Mutating an antibody Fv against MalR

The target is the putative regulatory protein MalR from Fusobacterium mortiferum: MIDLERKNKYKCSIEYTLSFMGGKWKPIILWHLGTEGIHRYGELKRKLDGITHKMLAQQLKELADDNLIIRKEYPQVPPKVEYSITEKGMGLMEILNLMHKWGQEN

The starting Fv is: VH: QVQLVQSGAEVKKPGASVKVSCKASGYTFTDYNIHWVRQAPGQGLEWMGYIFIDNGATNYHQNFKDRVTMTRDTSISTAYMELSRLRSDDTAVYYCARPSEDAAVGYVFSPWGQGTTVTVSS VL: DIVMSQSPSSLSASVGDRVTITCKSSQSVYNDEDELNFLAWYQQKPGKSPKLLIYWASELQSGVPDRFSGSGSGTDFTLTISSLQPEDFATYYCQQSLGSITFGQGTKLEIK

Predicted complex (target, then binder):
Amino acid sequence: MIDLERKNKYKCSIEYTLSFMGGKWKPIILWHLGTEGIHRYGELKRKLDGITHKMLAQQLKELADDNLIIRKEYPQVPPKVEYSITEKGMGLMEILNLMHKWGQEN
Amino acid sequence: QVQLVQSGAEVKKPGASVKVSCKASGYTFTDYNIHWVRQAPGQGLEWMGYIFIDNGATNYHQNFKDRVTMTRDTSISTAYMELSRLRSDDTAVYYCARPSEDAAVGYVFSPWGQGTTVTVSS
Amino acid sequence: DIVMSQSPSSLSASVGDRVTITCKSSQSVYNDEDELNFLAWYQQKPGKSPKLLIYWASELQSGVPDRFSGSGSGTDFTLTISSLQPEDFATYYCQQSLGSITFGQGTKLEIK
């Protein structure tokens, strides 16, 4: 379902796309989840060198709110939380693969 | 705005049961657990357990396990806590609480309900 | 259960003072898997429900003034109010969620 109100805020479709996955951290989070599968919170923290806990939590919340990732909580002690990429999020992987290829060649 | 609104004060005799309701608004009810915490007069906070709203699974503290039942009705966004075989030392304010959206992991609570005073006296 | 012990039980201070409250757990509340201390601080005013101030030992909850800060790791934790305001009169509780959730006994802060 396309959010036409959100989409219409942008003259450029690239700006619209960046509203979902732009910034330093969101593409990297999506890359790890899309290529390496399900991660615990701490696993993502360790892979994102230099990210603070506050920033990571905020980025994950925004990605989940945009339905690009799923947060799954397990009813246990201590609590366990896992993150995985959605079908919508997987739709961005072709873009991320091209970013990865460019990075390898330049 | 995210709110938890609880049912009103109750006065009970020893041996009776009490059922406290907690109505949620301002968020998707099935996305979060509901925890129950009580506070006896002049005392600290005591966690009783939680219900996983999505599937109804519960986790009770061992001290309440044989007397507490936590349920929910997703059609009206309401959680319930029932405590049976009441004793005078069950006199307390009973709170429902939801995990904070800010913490990606761990149980920390924001918001809390306003509290329901339960008085057990003969 | 993990026992949470707070110190002091009560204290009096003046507006503008720096106030420190400590919390000690009977065992570590550090989760190795997520690399976090599952330690929170709450403020409770008379007749009101608790209000979350600090989570993960040191992270400020949205909407909480930055005069509140938390520190510590493992078993020893501290809540600091850098410049006490009249509205900070309350009881403060620490809480752990590594195990079955427990709270400290509370610290009552009275404003002179």
């Amino acid at each position: 379902m396309i959010d036409l109100e959100r989409k219409n805020k942008y003259k450029c479709s690239i700006e619209y796309t960046l509203s979902f996955m732009g910034g330093k951290w969101k593409p990297i989070i999506l890359w790890h989840l899309g290529t390496e599968g399900i991660h615990r919170y701490g696993e993502l923290k360790r892979k994102l060198d230099g990210i603070t806990h506050k920033m990571l939590a905020q980025q994950l919340k925004e990605l989940a709110d945009d339905n690009l990732i799923i947060r799954k909580e397990y009813p246990q002690v201590p609590p366990k939380v896992e993150y995985s990429i959605t079908e919508k999020g997987m739709g961005l992987m072709e873009i991320l693969n091209l970013m990865h290829k460019w990075g390898q060649e330049n | 705005q995210v709110q938890l609104v609880q049912s009103g004060a109750e006065v009970k005799k020893p041996g009776a049961s009490v059922k406290v309701s907690c109505k949620a608004s301002g968020y998707t009810f099935t996305d979060y657990n509901i925890h129950w915490v009580r506070q006896a007069p002049g005392q600290g906070l005591e966690w009783m357990g939680y219900i996983f709203i999505d599937n109804g699974a519960t986790n009770y503290h061992q001290n309440f396990k044989d007397r507490v039942t936590m349920t929910r009705d997703t059609s009206i966004s309401t959680a319930y806590m029932e405590l049976s075989r009441l004793r005078s030392d069950d006199t307390a304010v009973y709170y429902c609480a939801r995990p904070s959206e800010d913490a990606a992991v761990g149980y920390v609570f924001s918001p809390w309900g306003q509290g329901t005073t339960v008085t057990v006296s003969s | 259960d993990i026992v949470m012990s707070q110190s002091p039980s009560s204290l009096s201070a003046s507006v503008g003072d720096r106030v420190t409250i400590t919390c000690k757990s009977s065992q570590s509340v550090y989760n190795d898997e997520d690399e976090l201390n599952f330690l929170a601080w709450y403020q409770q005013k008379p007749g009101k429900s608790p209000k979350l101030l600090i989570y993960w030992a040191s992270e400020l909850q949205s909407g909480v003034p930055d005069r509140f800060s938390g520190s510590g790791s493992g078993t020893d934790f501290t809540l600091t109010i850098s410049s006490l305001q009249p509205e900070d009169f309350a009881t403060y509780y620490c809480q752990q969620s590594l195990g079955s959730i427990t709270f400290g006994q509370g610290t009552k802060l009275e404003i002179k």

The site on MalR spans a helical region (Tyr41, Gly42, Arg46, His53, Ala57, Lys61) with neighboring Arg40, strand residues Arg71, Glu73 and Val81, and a proline-rich loop from Pro75 to Pro79. Antibody residues carry VH or VL, and all others belong to the target. Numbering runs sequentially along each chain, without an antibody scheme. All structures and binding effects here are model predictions, so experiments might show something different.

1. What happens with VH G106F and VL L36N, where the glycine grazes Pro79 and the leucine rests against Tyr41 and His53? The variant probably underperforms in silico, so the starting design remains the reference, the best so far. The phenylalanine finds no stable partner, and the asparagine keeps only His53. The added bulk seems to bring nothing to offset the lost Tyr41 contact.

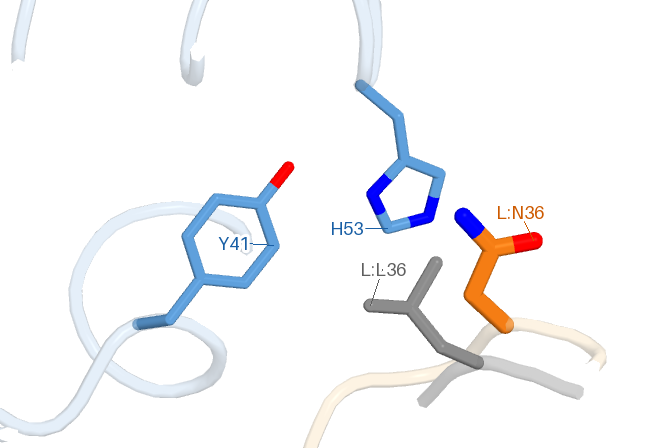
VL L36N is shown near Tyr41 and His53, with the old side chain gray, the new one orange and target residues blue. The close-ups each come from a single predicted structure, whose polar contacts are dashed; the description keeps to bonds found in a majority of the models.

2. VH Tyr107 hydrogen-bonds to Glu73 and lies against Pro79, while VL Glu33 touches Arg40 and bonds through its backbone to Arg46. How do VH Y107I and VL E33T fare? Predicted affinity is about unchanged, and the reference stays. Isoleucine keeps Pro79 but loses Glu73, and threonine preserves both contacts. New contacts from VH Phe52 to Tyr74 and Pro75 may compensate.

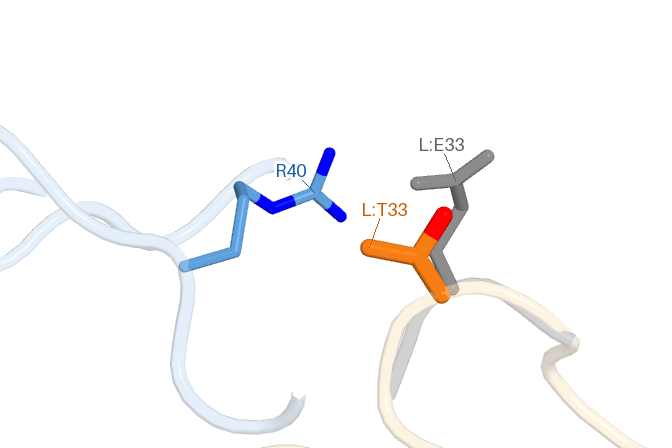
VL E33T is shown beside target Arg40.

3. VH Val105 sits against Tyr41 and Val81, VH Tyr107 against Glu73 and Pro79, and VL Leu36 against Tyr41 and His53. What follows from VH V105I, VH Y107L and VL L36T? Computed binding goes down. Isoleucine adds Lys80 and leucine reaches Pro75, but threonine loses Tyr41. Glu73 loses its hydrogen bonds to VH Tyr107 and VH Asn33, though variant 2 tolerates that, so the cost may lie in the combination.

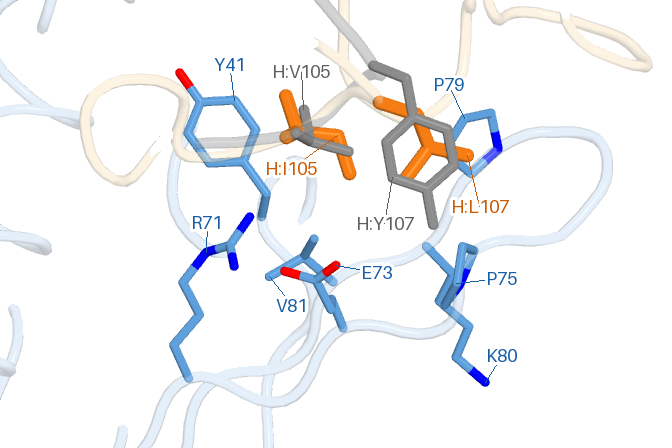
VH V105I and Y107L appear among target Tyr41, Glu73, Pro75, Pro79, Lys80 and Val81.

4. What about two amides, VH F52N and VL E33Q, replacing the ring beside Glu73 and the acid beside Arg40 and Arg46? The pair is expected to hurt binding. Glutamine retains the glutamate's contacts, whereas asparagine makes no lasting contact and VH Asn33 loses its bond to Glu73. This points tentatively to the VH mutation.

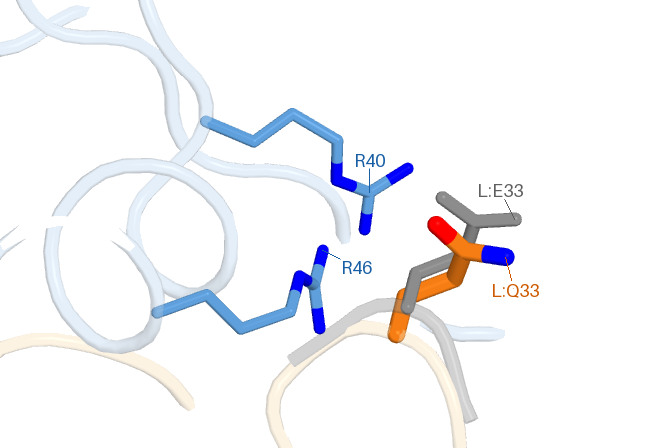
VL E33Q is shown with target Arg40 and Arg46.

5. VH Glu101 forms a salt bridge with Lys61, and VL Leu98 leans on Pro78. What do VH E101Q and VL L98I do? Computed binding holds roughly level, and neither is kept. Glutamine still touches Lys61 without the charge pair, and isoleucine only skims Val77 and Pro78. A new salt bridge from VL Glu33 to Arg40 may balance these losses.

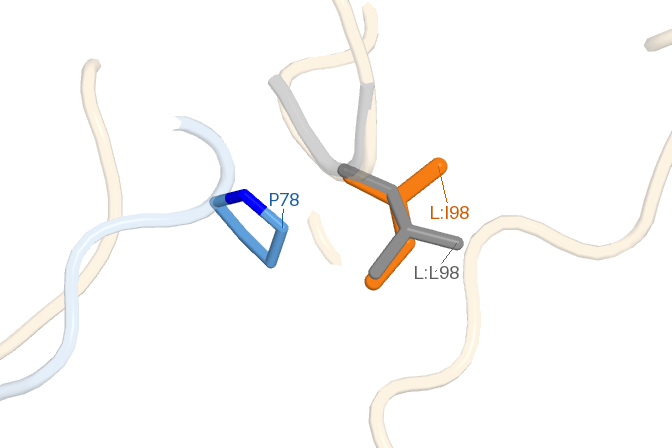
VL L98I is shown next to target Pro78.

6. VL Asp34 pairs with Arg40, touches Tyr41 and bonds to the Gly42 backbone. What if VL D34A joins VH Y107S, at the Glu73 and Pro79 contact, and VL L36Q, at the Tyr41 and His53 contact? This variant slightly outperforms the reference in silico and replaces it. Alanine keeps Tyr41, glutamine keeps His53, and serine hardly reaches Pro79. These reduced contacts do not explain the gain, but VL Glu33 takes over the bonds to Arg40 and Gody42's backbone, suggesting that this acidic loop can spare a charge.

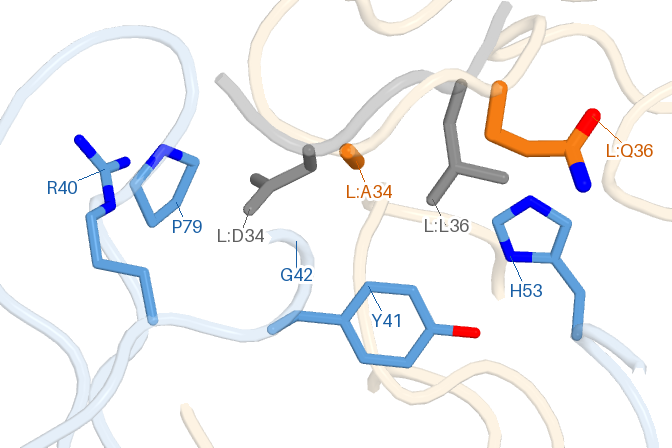
VL D34A and L36Q appear with target Arg40, Tyr41, Gly42 and His53.

7. How does the interface respond to VH V105L, at the contact with Tyr41 and Val81, plus VL L98V, where leucine now just brushes Val77 and Pro78? Predicted affinity decreases. The new leucine keeps both partners and the valine grazes Pro78, but VH Ala104 loses target Ala57 and Arg71, and the Lys61 salt bridge goes. The larger VH side chain may displace its loop.

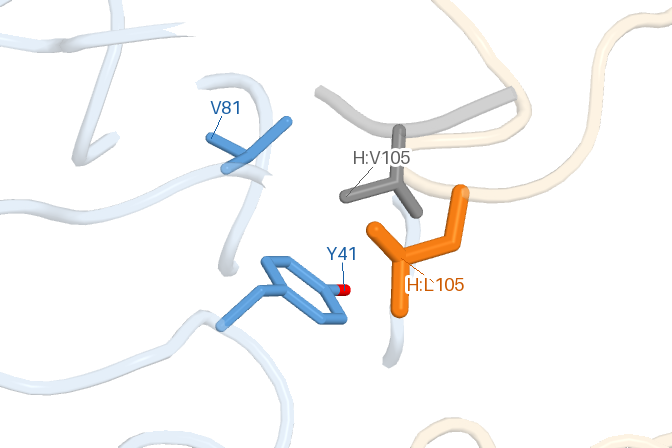
VH V105L is shown with target Tyr41 and Val81.

8. VH Phe52 touches Glu73 and Pro75, VH Ala57 touches Pro75, and VL Glu35 pairs with Arg46. Where do VH F52D, VH A57L and VL E35Q lead? The variant roughly matches the reference in silico and is set aside. Aspartate gains a salt bridge to Lys72, both VH residues contact Pro75, and glutamine retains only a backbone bond to His53. One charge pair plausibly substitutes for another.

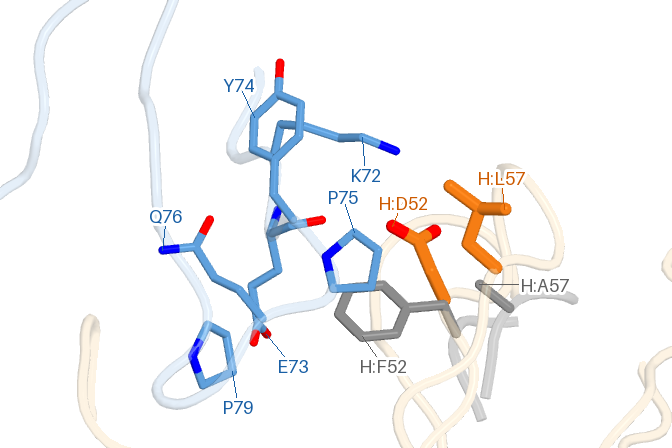
VH F52D and A57L appear near target Lys72, Glu73, Tyr74 and Pro75.

9. VL Glu33 and VL Glu35 form salt bridges with Arg40 and Arg46, respectively. What comes of VL E33I with VL E35Y? Computed binding goes down sharply. The antibody cannot be placed reliably, so its new contacts are unknown. Removing both acids probably spoils the charge match with the arginines.

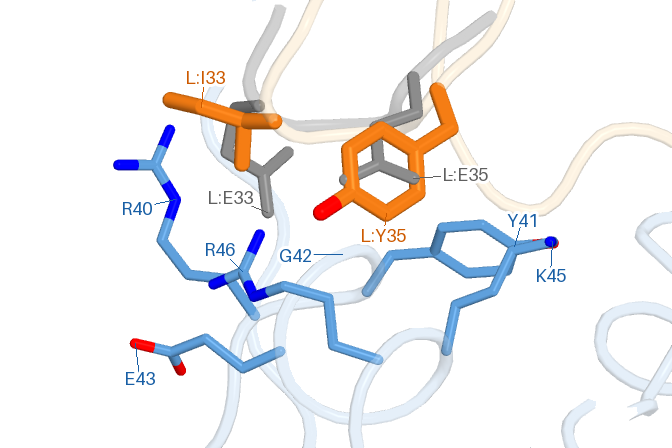
VL E33I and E35Y are shown with target Arg40, Tyr41, Gly42 and Arg46.

10. VH Ser107 makes only glancing contact with Pro79, as VL Phe38 does with Pro78. What is the effect of VH S107Y and VL F38Y? Predicted affinity increases, and this becomes the reference. The restored VH tyrosine hydrogen-bonds to Glu73 and lies against it and Pro79, while VL Tyr38 stays marginal. A ring that serves both an acid and a proline is the likelier contributor, though neither mutation is tested alone.

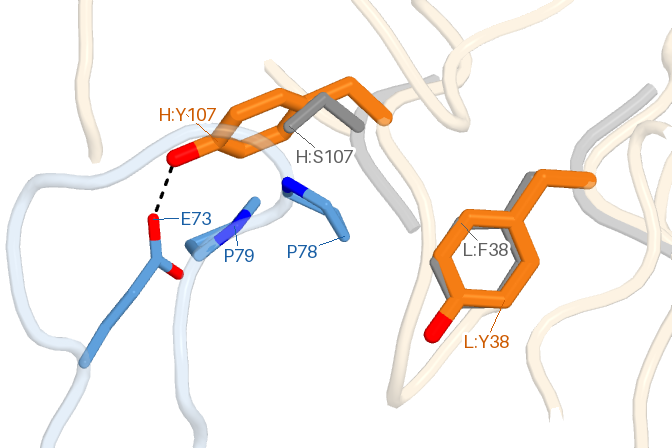
VH S107Y and VL F38Y appear with target Glu73, Pro78 and Pro79.

11. VH Glu101 pairs with Lys61, VH Ala104 nestles against target Tyr41 and Ala57, and VL Ala34 touches Tyr41. How do VH E101D, VH A104V and VL A34V compare? Together they are predicted to diminish binding. Both valines keep the alanines' contacts, but aspartate loses Lys61, perhaps because it is shorter. VL Glu35 and VL Gln36 also lose His53, hinting that the added bulk shifts the fit.

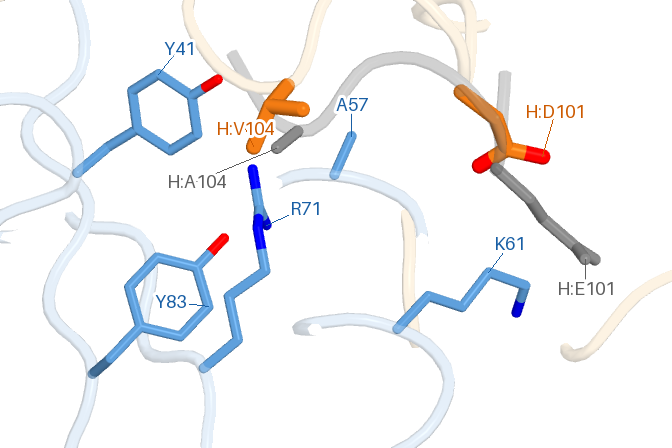
VH A104V and E101D appear with target Tyr41, Ala57, Lys61 and Arg71.

12. With VL Ala34 against Tyr41 and VL Gln36 against His53, what do VL A34N and VL Q36L bring? They are expected to help slightly, and both enter the reference. Leucine keeps His53, while asparagine keeps Tyr41 and bonds to the Gly42 backbone. VL Glu33 gives up that bond and gains a salt bridge to Arg46, so the neutral amide may free the acid for another partner.

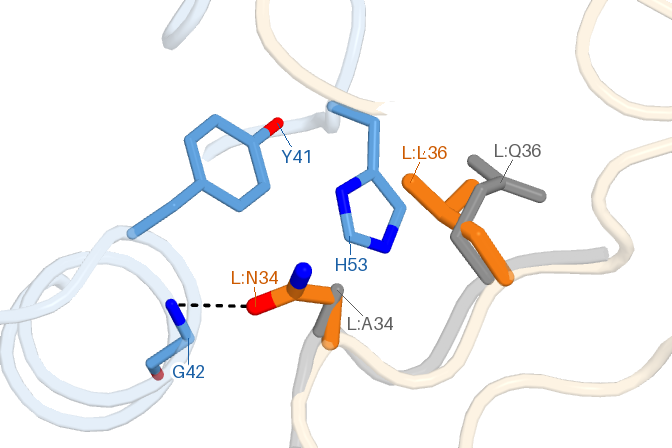
VL A34N and Q36L are shown with target Tyr41, Gly42 and His53.

13. VL Glu33 now bridges Arg40 and Arg46, VL Asn34 meets Tyr41 and Gly42, and VL Leu98 skims Val77 and Pro78. What about VL E33I, N34F and L98W? Predicted affinity decreases steeply. No dependable binding arrangement emerges. As in variant 9, hydrophobic replacements probably suit the arginine patch poorly, although the tryptophan could also contribute.

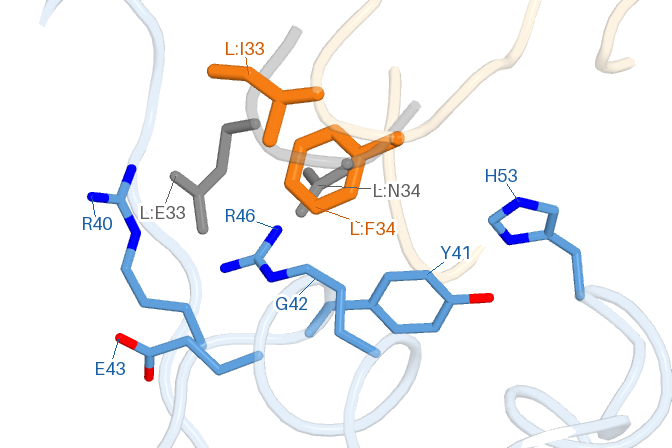
VL N34F and E33I appear near target Arg40, Tyr41, Gody42 and Arg46.

14. What happens with VL N34D, at the Tyr41 and Gly42 contact, and VL L98N, on the fringe of Val77 and Pro78? The variant underperforms in silico. Aspartate pairs with Arg40 and bonds backbone to backbone with Gly42 but loses Tyr41, while asparagine grazes Pro78. VL Glu33 loses its backbone bond to Arg46, and VH Glu101 loses Lys61. The extra salt bridge apparently fails to repay these rearrangements.

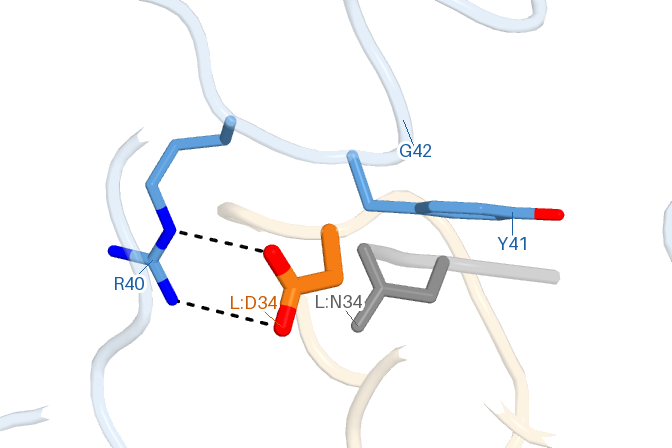
VL N34D is shown with target Arg40, Tyr41 and Gly42.

15. VH Tyr50 brushes Pro75 and Gln76, VH Tyr107 engages Glu73 and Pro79, and VL Glu35 links to Arg46 and His53. What results from VH Y50H, VH Y107H and VL E35Y? Computed binding goes down. VH His50 has no stable partner, while VH His107 keeps the Glu73 bond and Pro79. VL Tyr35 lies against Arg46 without the salt bridge or His53 bond. Since variant 8 tolerates glutamine there, bulk may matter more than the lost charge.

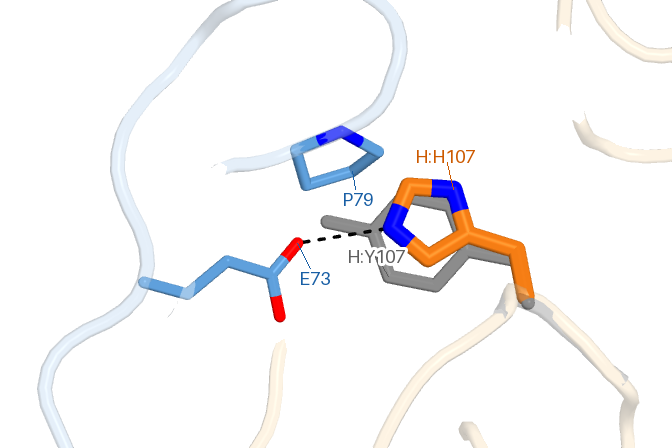
VH Y107H is shown with target Glu73 and Pro79.

16. VL Leu36 rests on His53, and VL Gly99 scarcely reaches Val77. How do VL L36S and VL G99I perform? They are predicted to diminish binding. Serine makes only faint contact with His53, isoleucine finds no steady partner, and VL Asn34 loses Tyr41. Serine may be too short to support this part of the interface.

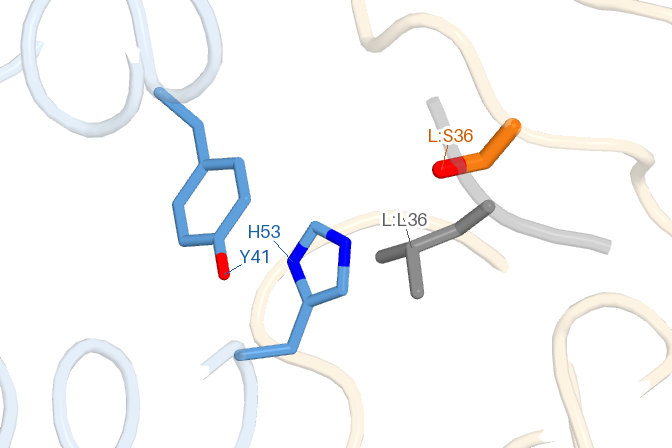
VL L36S appears beside target Tyr41 and His53.

17. What if VH F52H, VH V105M and VL E33Y alter the ring on Glu73 and Pro75, the valine on Tyr41 and Val81, and the acid on Arg40 and Arg46? The variant underperforms by a wide margin in silico. Its placement is too uncertain for contacts to be read. A large hydrophobic residue at VL position 33 is again a suspect, but either VH mutation may share the blame.

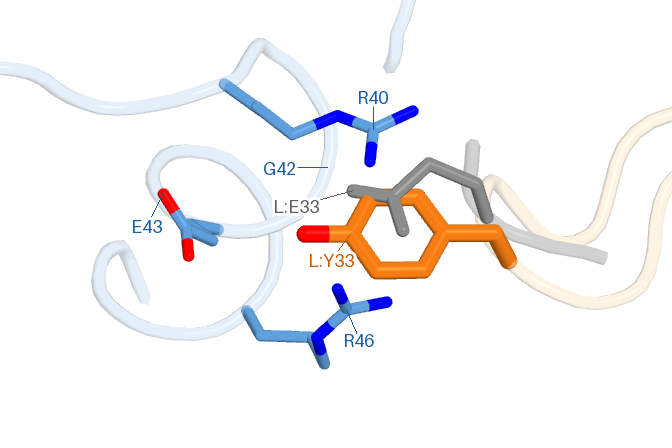
VL E33Y is shown with target Arg40, Gly42, Glu43 and Arg46.

18. VH Phe52 lies on Glu73 and Pro75, and VL Trp56 on His53. What do VH F52K and VL W56R do? They are expected to hurt binding greatly. Lysine bonds to the Glu73 backbone and keeps Pro75, and arginine keeps His53, yet the salt bridges from VH Glu101 to Lys61 and VL Glu33 to Arg46 disappear. Added positive charge probably suits this basic surface poorly.

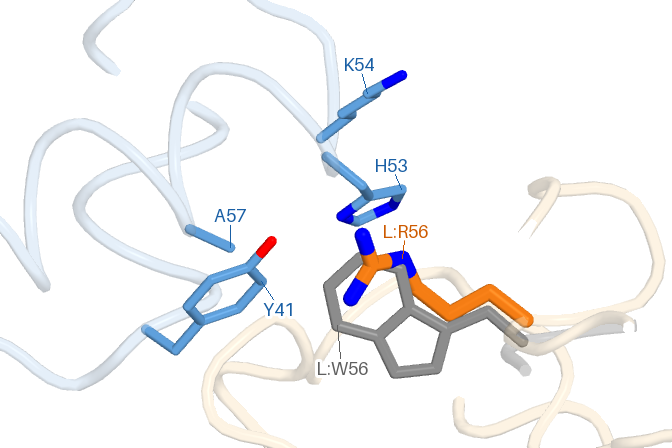
VL W56R appears with target Tyr41, His53, Lys54 and Ala57.

The best design overall is variant 12: VH: QVQLVQSGAEVKKPGASVKVSCKASGYTFTDYNIHWVRQAPGQGLEWMGYIFIDNGATNYHQNFKDRVTMTRDTSISTAYMELSRLRSDDTAVYYCARPSEDAAVGYVFSPWGQGTTVTVSS VL: DIVMSQSPSSLSASVGDRVTITCKSSQSVYNDENELNYLAWYQQKPGKSPKLLIYWASELQSGVPDRFSGSGSGTDFTLTISSLQPEDFATYYCQQSLGSITFGQGTKLEIK

Its predicted affinity is far higher than that of the starting design. It descends through variants 6 and 10, but because VH Tyr107 and VL Leu36 are restored, its only net mutations are VL D34N and VL F38Y. Neither is tested alone, and the contacts reveal no clear role for the new tyrosine.

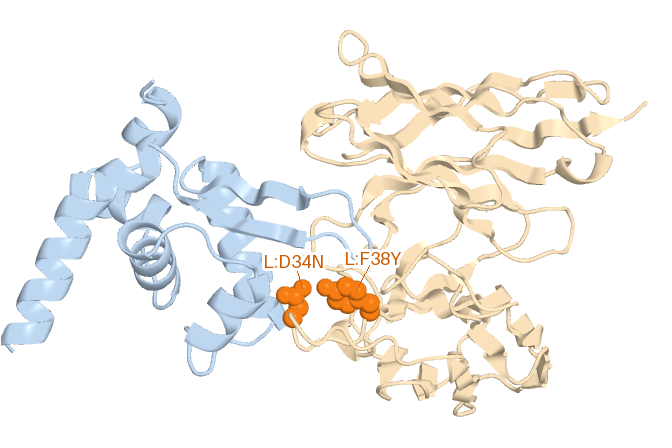
The whole final complex is shown with the target pale blue, the binder pale orange and side chains that differ from the start as orange spheres.

What, then, does MalR want from a binder? The predictions favor acids facing its basic residues: VL Glu33 and VL Glu35 at Arg40 and Arg46, VH Glu101 at Lys61, and VL Glu59 at Lys54. Some can give way to a neutral polar residue when other contacts appear to compensate. Beside Tyr41 and Gly42, the favored design places neutral asparagine at VL position 34.

Around Tyr41 and Val81, the predictions favor compact nonpolar residues, VH Ala104 and VH Val105, while VL Leu36 and VL Trp56 cover His53. At Glu73 and the proline-rich loop, VH Phe52 and VH Tyr107 supply rings, and VH Asn33 and the tyrosine supply hydrogen bonds, though some combinations tolerate losing a ring. As far as combined mutations allow a judgment, the predictions argue against bulky hydrophobic residues at VL positions 33 to 35, larger side chains at VH positions 104 and 105, short polar ones at VL position 36, and added positive charge facing the site.